Mutating a minibinder against ribosomal protein uL29

The site on large ribosomal subunit protein uL29 from Pseudomonadota posed a problem of charge and shape. It was mostly helical and crowded with arginine and lysine, with few nonpolar side chains among them. A binder had to accommodate these long, flexible, positively charged groups in competition with water.

Target sequence: MKAKELRTKSPETLQEQLEGLLREQFNLRMQRGVGQLTRPSLMRAVRREIARIKTVMTELQAGAKS

Starting binder, 88 residues: SFLEKYEKMLEASKKVAEEIGNISVLYDYEEDDGEPSAYFYLEAEDGSLDVFLYLSENGVNVEIEAKSLEDLEKGIEIAKKVIEEANQ

A model of the two together, with the target as the first chain:
């Protein structure tokens, strides 16, 4: 999902999506740690999505402060 | 320090993305095994080009995904601009 689309989402929706991605990232890190990560590109995709959501949340927060 | 490099890289990424237009900047900072890392994604909004910059204590790694050779060349120029701006 592109950042423009995420900016239309409610803070609650963004938080729910972030939590799901953080759980997925944790699972992937565990798989990597035991040598069982079969899809390394999935780790990259999850990191990118986490960064996208965090960036959008920061942008919305910054607008509220100023 | 790593924090200073991170802030310069973020500022450079935002500046370059704004100069070009229609590029979103995504970023995150994390520590992995006690070592700091930062991730910067400059994504063309039409999906034609993604530039990934990975900042670590060892330097900067660059990955580019593009739909064409022409877009790949644009991605290389973007990465060079960001790194040059961050070093100034």
């Amino acid at each position: 999902m592109k950042a423009k689309e995420l900016r239309t989402k409610s803070p609650e929706t963004l938080q729910e999506q972030l939590e799901g991605l953080l759980r997925e990232q944790f699972n992937l890190r565990m798989q990597r740690g035991v040598g069982q990560l079969t899809r390394p590109s999935l780790m990259r995709a999850v990191r990118r999505e986490i960064a996208r959501i965090k960036t959008v949340m920061t942008e919305l927060q910054a607008g509220a402060k100023s | 320090s790593f924090l200073e490099k991170y802030e310069k890289m973020l500022e450079a990424s935002k500046k370059v993305a704004e100069e070009i237009g229609n590029i979103s900047v995504l970023y995150d900072y994390e520590e992995d095994d006690g070592e700091p890392s930062a991730y910067f994604y400059l994504e063309a909004e039409d999906g034609s080009l993604d530039v990934f910059l990975y900042l670590s204590e060892n330097g900067v790694n660059v990955e580019i995904e593009a739909k064409s050779l022409e877009d790949l060349e644009k991605g290389i120029e973007i990465a060079k601009k960001v790194i040059e701006e961050a070093n100034q």

All structures and all gains, losses and neutral effects described here were computed, not measured. Each trial mutated the best design so far, called the reference, and was compared with it.

The starting binder faced the target with a four-stranded sheet. On strand 1, L26, Y27 and D28 covered target A51, R52, K54 and T55, while Y39 and Y41 on strand 2 lay against target R47, R48 and A51. Acidic side chains across the sheet supplied salt bridges.

Trial 1. E30D left predicted affinity about the same. The shorter acid on strand 1 kept both salt bridges to target R29 and R47, and binder D32 gained one to R29. The flexible arginines apparently accommodated either length, and the reference stood.

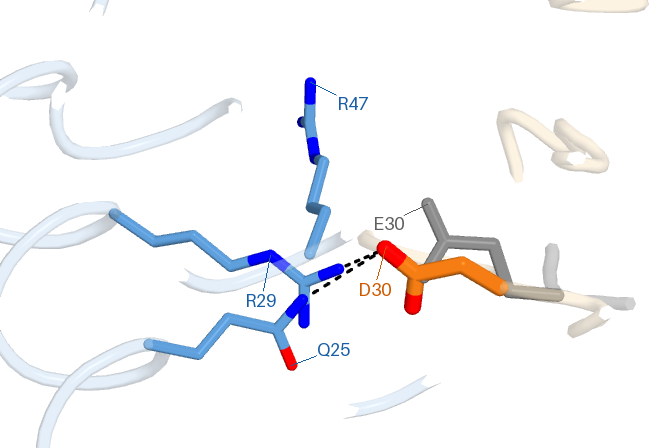
E30D beside target Q25, R29 and R47, with the old side chain gray, the new one orange and target residues blue. Here and below, any dashes link polar atoms that lie close in one sampled model; the text counts only contacts that most of the models share.

Trial 2. The predicted effect of E45D was neutral, and it was not adopted. This loop position had no stable target contact as glutamate and only grazed target K4 as aspartate.

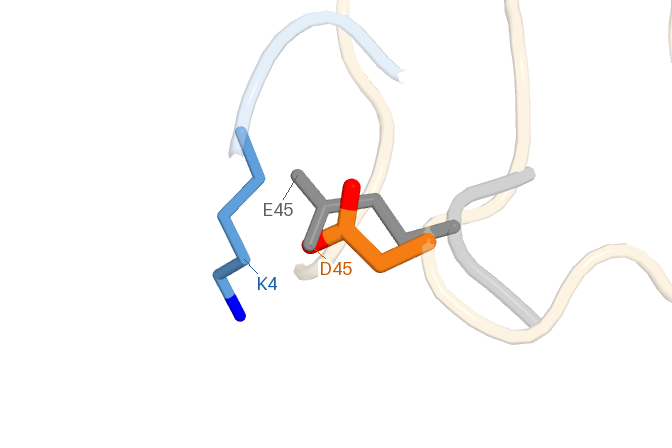
E45D near target K4.

Trial 3. D32E/F52V was expected to enhance affinity and became the reference. The longer acid on strand 1 preserved the salt bridge to target R32. On strand 3, valine brushed target R48 where phenylalanine had made no lasting contact, while binder E63 lost its bridge to target R44. Greater reach or reduced bulk may have helped, but the trial did not separate them.

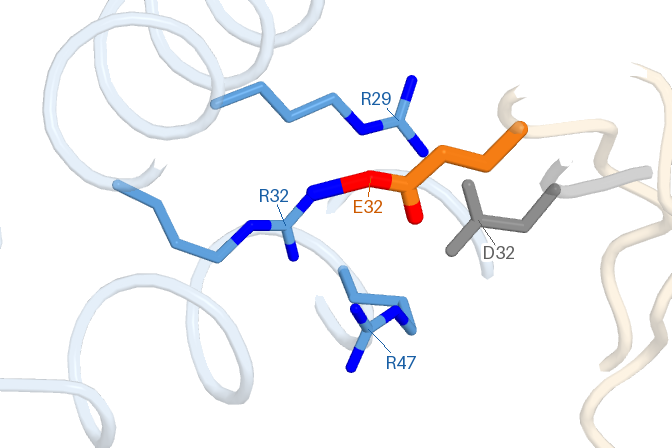
D32E with target R29, R32 and R47.

Trial 4. L26F/E30Q produced no appreciable change in predicted affinity and was dropped. The aromatic ring extended the contacts of position 26 from target R52 to A3, A51 and T55. Q30 replaced salt bridges to target R29 and R47 with a hydrogen bond to R29, against which binder E32 now rested.

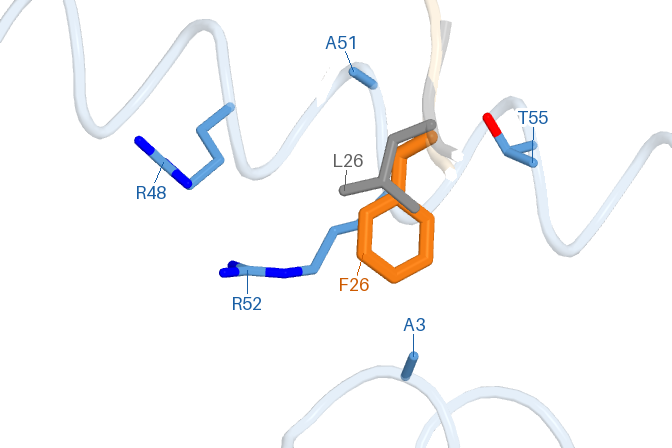
L26F among target A3, R48, A51, R52 and T55.

Trial 5. E43D was predicted to destabilize the complex and was rejected. From strand 2, E43 had bridged target R48 and R52, whereas the variant could not be placed reliably on the target. A carboxylate one methylene shorter may have been unable to reach both arginines.

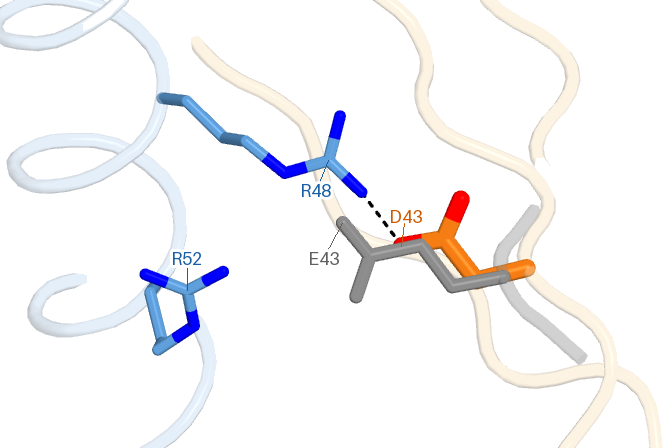
E43D with target R48 and R52.

Trial 6. For Y29H the predicted effect was positive, and the mutation was carried forward. The tyrosine on strand 1 had only skimmed target K54, and histidine made no persistent contact, so the contacts did not explain the gain.

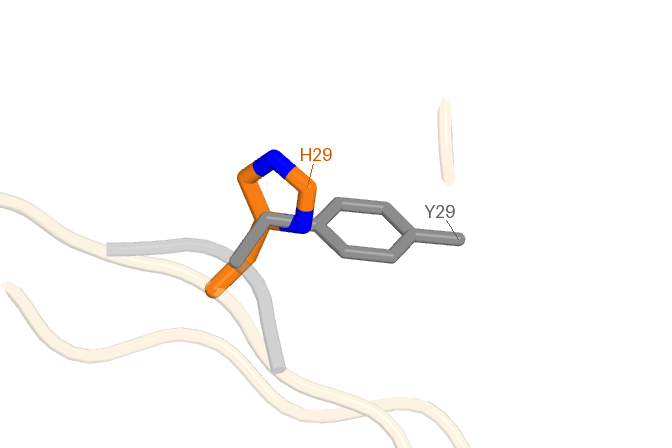
Y29H, with no target residue close enough to be drawn.

Trial 7. F40Y/E43L was expected to reduce affinity sharply and was discarded. F40, on strand 2, had no stable target contact, but leucine could not replace the salt bridges from E43 to target R48 and R52. The variant's binding mode was uncertain. As in trial 5, loss of E43 was a plausible cause, although F40Y may have contributed.

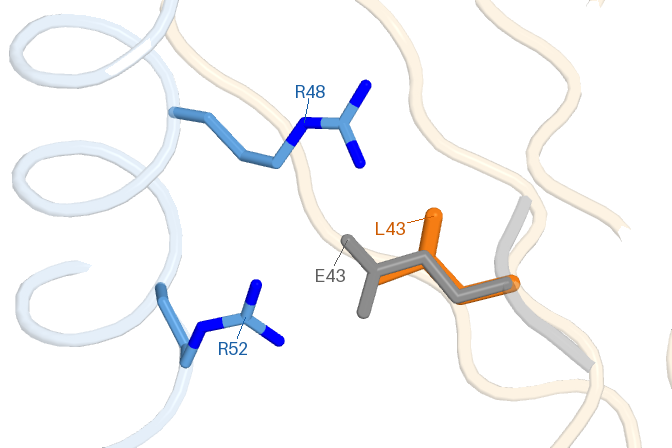
E43L with target R48 and R52, the variant laid onto the earlier design's pose.

Trial 8. E30Q/Y39V was predicted to stabilize the complex and became the reference. Q30 exchanged salt bridges with target R29 and R47 for hydrogen bonds to Q25 and R29. V39 still touched R47 but lost the tyrosine's hydrogen bond to it. Binder S37 now hydrogen-bonded to R47, and E32 gained packing and a salt bridge with R29. Neighbors thus appeared to take over the released arginines, though neither mutation could be credited alone.

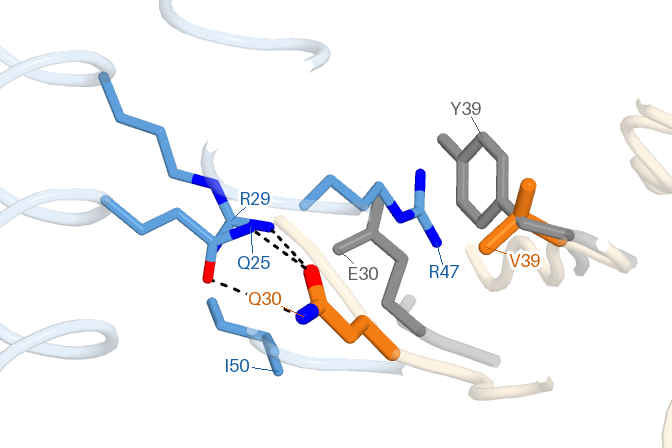
E30Q/Y39V with target Q25, R29, R47 and I50.

Trial 9. E45A was neutral for predicted affinity and was not kept. Neither side chain engaged the target consistently, suggesting that this loop's charge mattered little.

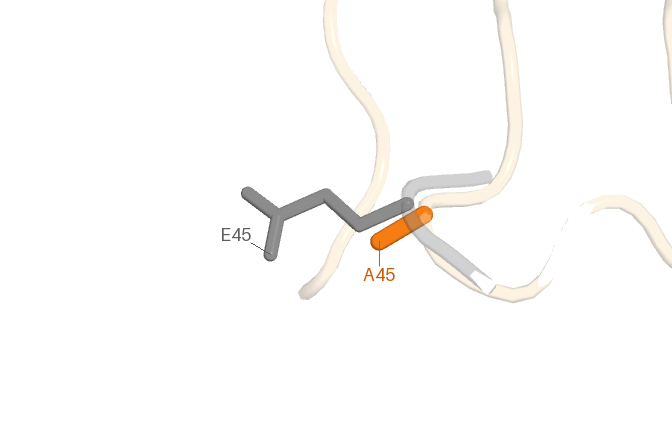
E45A, with no target residue within drawing range.

Trial 10. Q30M/Y41W had a strongly negative predicted effect and was rejected. Methionine lay against target R47 but gave up the hydrogen bonds to Q25 and R29. Tryptophan contacted target R48 and R52, losing the tyrosine's contact with A51 and its hydrogen bond to the R48 backbone. Binder E43 also lost its bridge to R48. Either the missing amide or the larger ring could have been responsible.

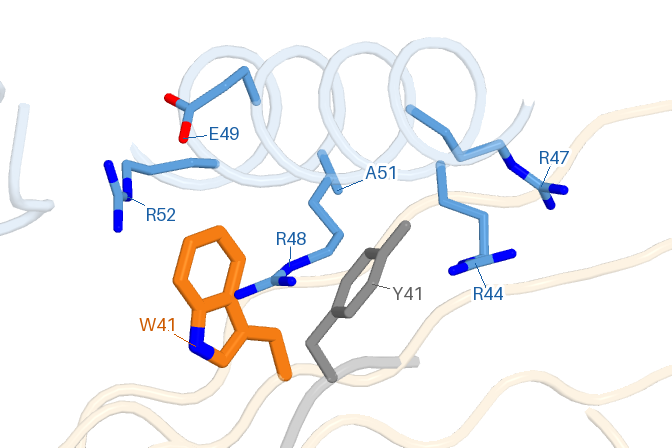
Y41W amid target R44, R47, R48, A51 and R52.

Trial 11. H29Y/E32D, a double reversion, was expected to reduce affinity, and the reference stood. Position 29 brushed target K54 both before and after. D32 kept its contacts with target R29 but lost the salt bridge to R32, possibly through shorter reach.

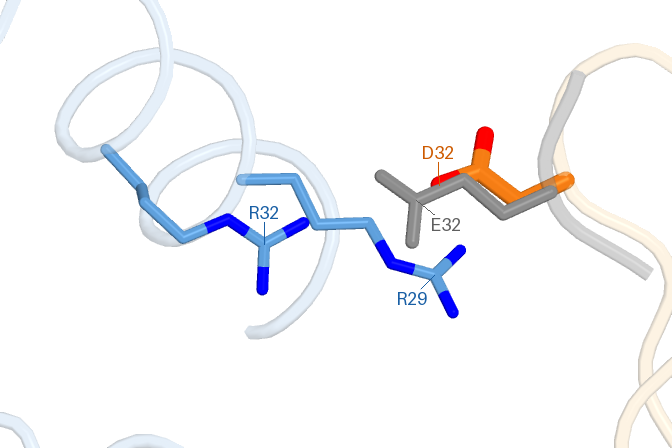
E32D with target R29 and R32.

Trial 12. L26D/V52Y was predicted to destabilize the complex greatly and was discarded. D26 formed a salt bridge with target R52 and touched T55, but left A51. Y52 went beyond valine's glancing contact to lie against and hydrogen-bond with target R48, while binder E43 and D50 both lost their bridges to that arginine. The ring may have displaced these acids, or placing a charge in a partly nonpolar patch may have been costly.

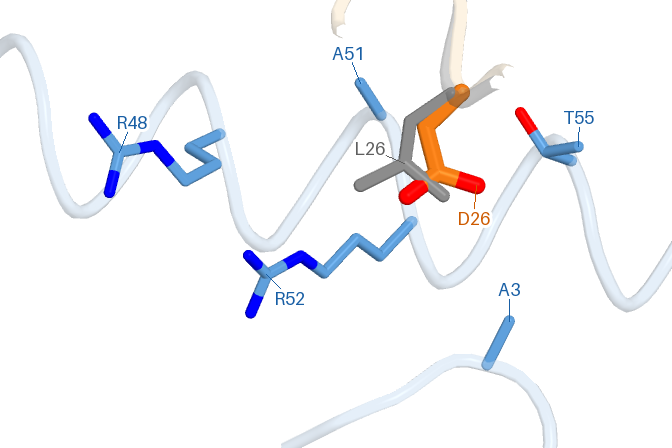
L26D among target A3, R48, A51, R52 and T55.

Trial 13. H29Y alone had a negative predicted effect, so histidine stayed. Marginal contact with target K54 persisted, and binder D28 even gained a salt bridge to target R47. The result agreed with trial 6, again without an explanation in the contacts.

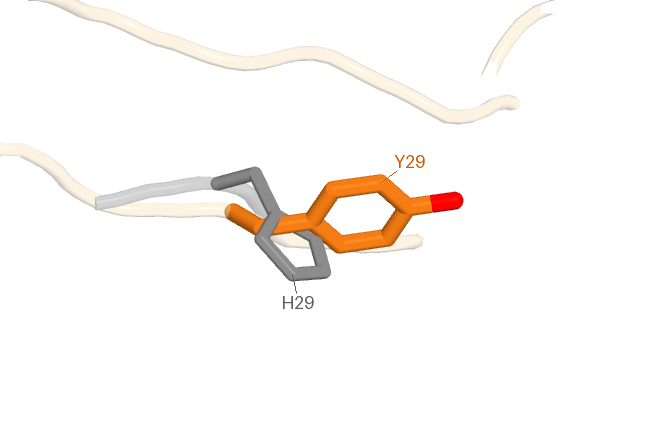
H29Y, with no target residue near enough to be shown.

Trial 14. E32D alone was expected to reduce affinity and was not adopted. Aspartate retained the packing against target R29 and the bridges to R29 and R32. Any advantage of glutamate in this reference presumably lay in finer geometry.

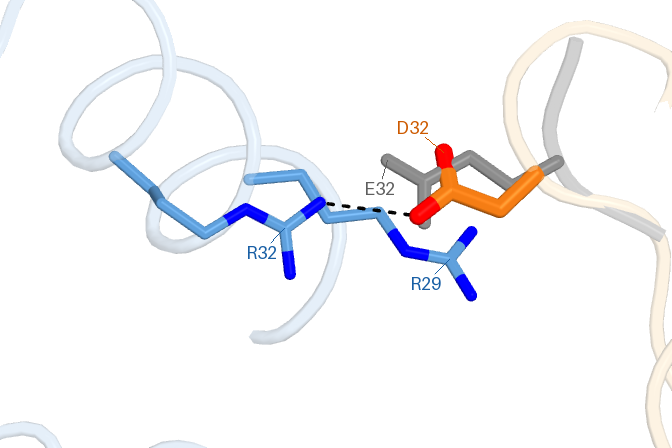
E32D beside target R29 and R32.

Trial 15. The predicted effect of L26F/S37Y was negative, and both mutations were dropped. F26 added target A3 and T55 to its contacts with A51 and R52. On strand 2, Y37 hydrogen-bonded to target R29 instead of R47. Binder E32 gained a bridge to R47, but V39 lost contact with it and D50 lost its bridge to target R48. The wider coverage by F26 evidently did not outweigh the other changes.

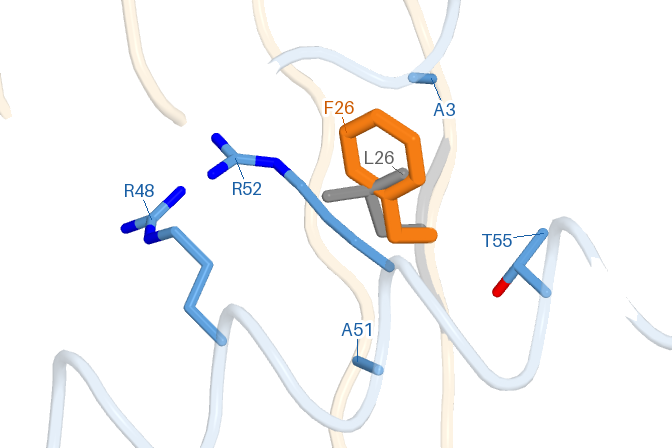
L26F with target A3, R48, A51, R52 and T55.

Trial 16. Y41H was expected to enhance affinity and became the reference. Tyrosine had lain against target R48 and A51 and hydrogen-bonded to the R48 backbone, whereas histidine only grazed R48 and R52. Binder S24 gained a hydrogen bond to target R7, L26 shifted from target A51 to A3 and T55, V39 left R47, and E43 lost its bridge to R48. The same shifts had occurred in trial 10, so they alone did not explain the gain. The smaller ring may have eased crowding among the arginines.

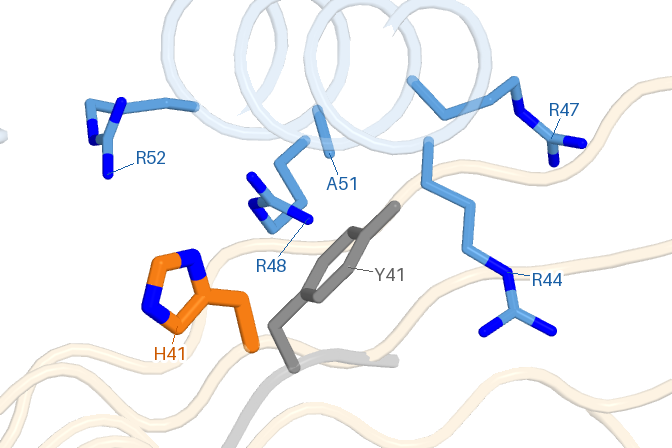
Y41H amid target R44, R47, R48, A51 and R52.

Trial 17. E32D now left predicted affinity essentially unchanged, and E32 was retained. The contacts with target R29 and R32 survived, as in trial 14, suggesting that the preference for glutamate depended on the surrounding design.

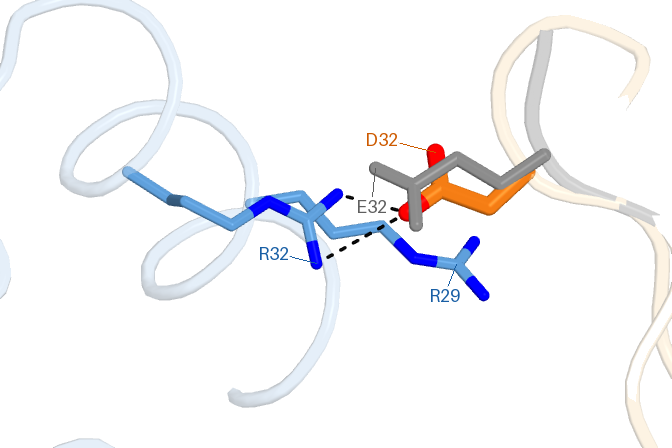
E32D next to target R29 and R32.

The best design was that of trial 16, carrying Y29H/E30Q/D32E/Y39V/Y41H/F52V. Its predicted affinity was far higher than that of the starting binder, and its interface was modelled with confidence.

Final binder: SFLEKYEKMLEASKKVAEEIGNISVLYDHQEEDGEPSAVFHLEAEDGSLDVVLYLSENGVNVEIEAKSLEDLEKGIEIAKKVIEEANQ

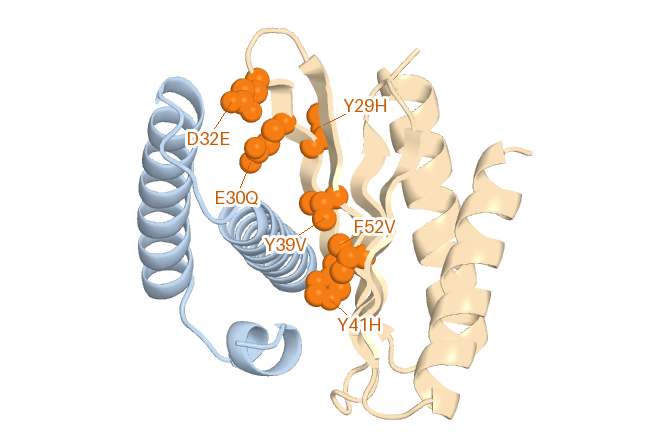
The final complex, with the target pale blue, the binder pale orange and side chains that differ from the start as orange spheres.

Overall, the predictions favored a sheet that combined well-placed acids with neutral polar groups and modest bulk. In the final model, binder L26 covered target A3, R52 and T55, the Y27 backbone hydrogen-bonded to T55, and Y54 lay against R44 and hydrogen-bonded to R48. Acids carried the salt bridges: binder D28 to target K54, E32 to R29 and R32, E43 to K2 and R52, D50 to K2, and E63 to R44 and R48. Binder S24, Q30 and S37 supplied hydrogen bonds to target R7, Q25 and R29, and R47, respectively.

The predictions favored glutamate at binder position 43 and, less consistently, at 32, along with histidine at 29 and 41. Glutamine at 30 and valine at 39 and 52 were favored as parts of paired mutations, while position 45 was tolerant. They argued against shortening E43 or removing its charge and, on the evidence of double mutants only, against an acid at 26, methionine at 30, or large aromatic rings at 37, 41 and 52.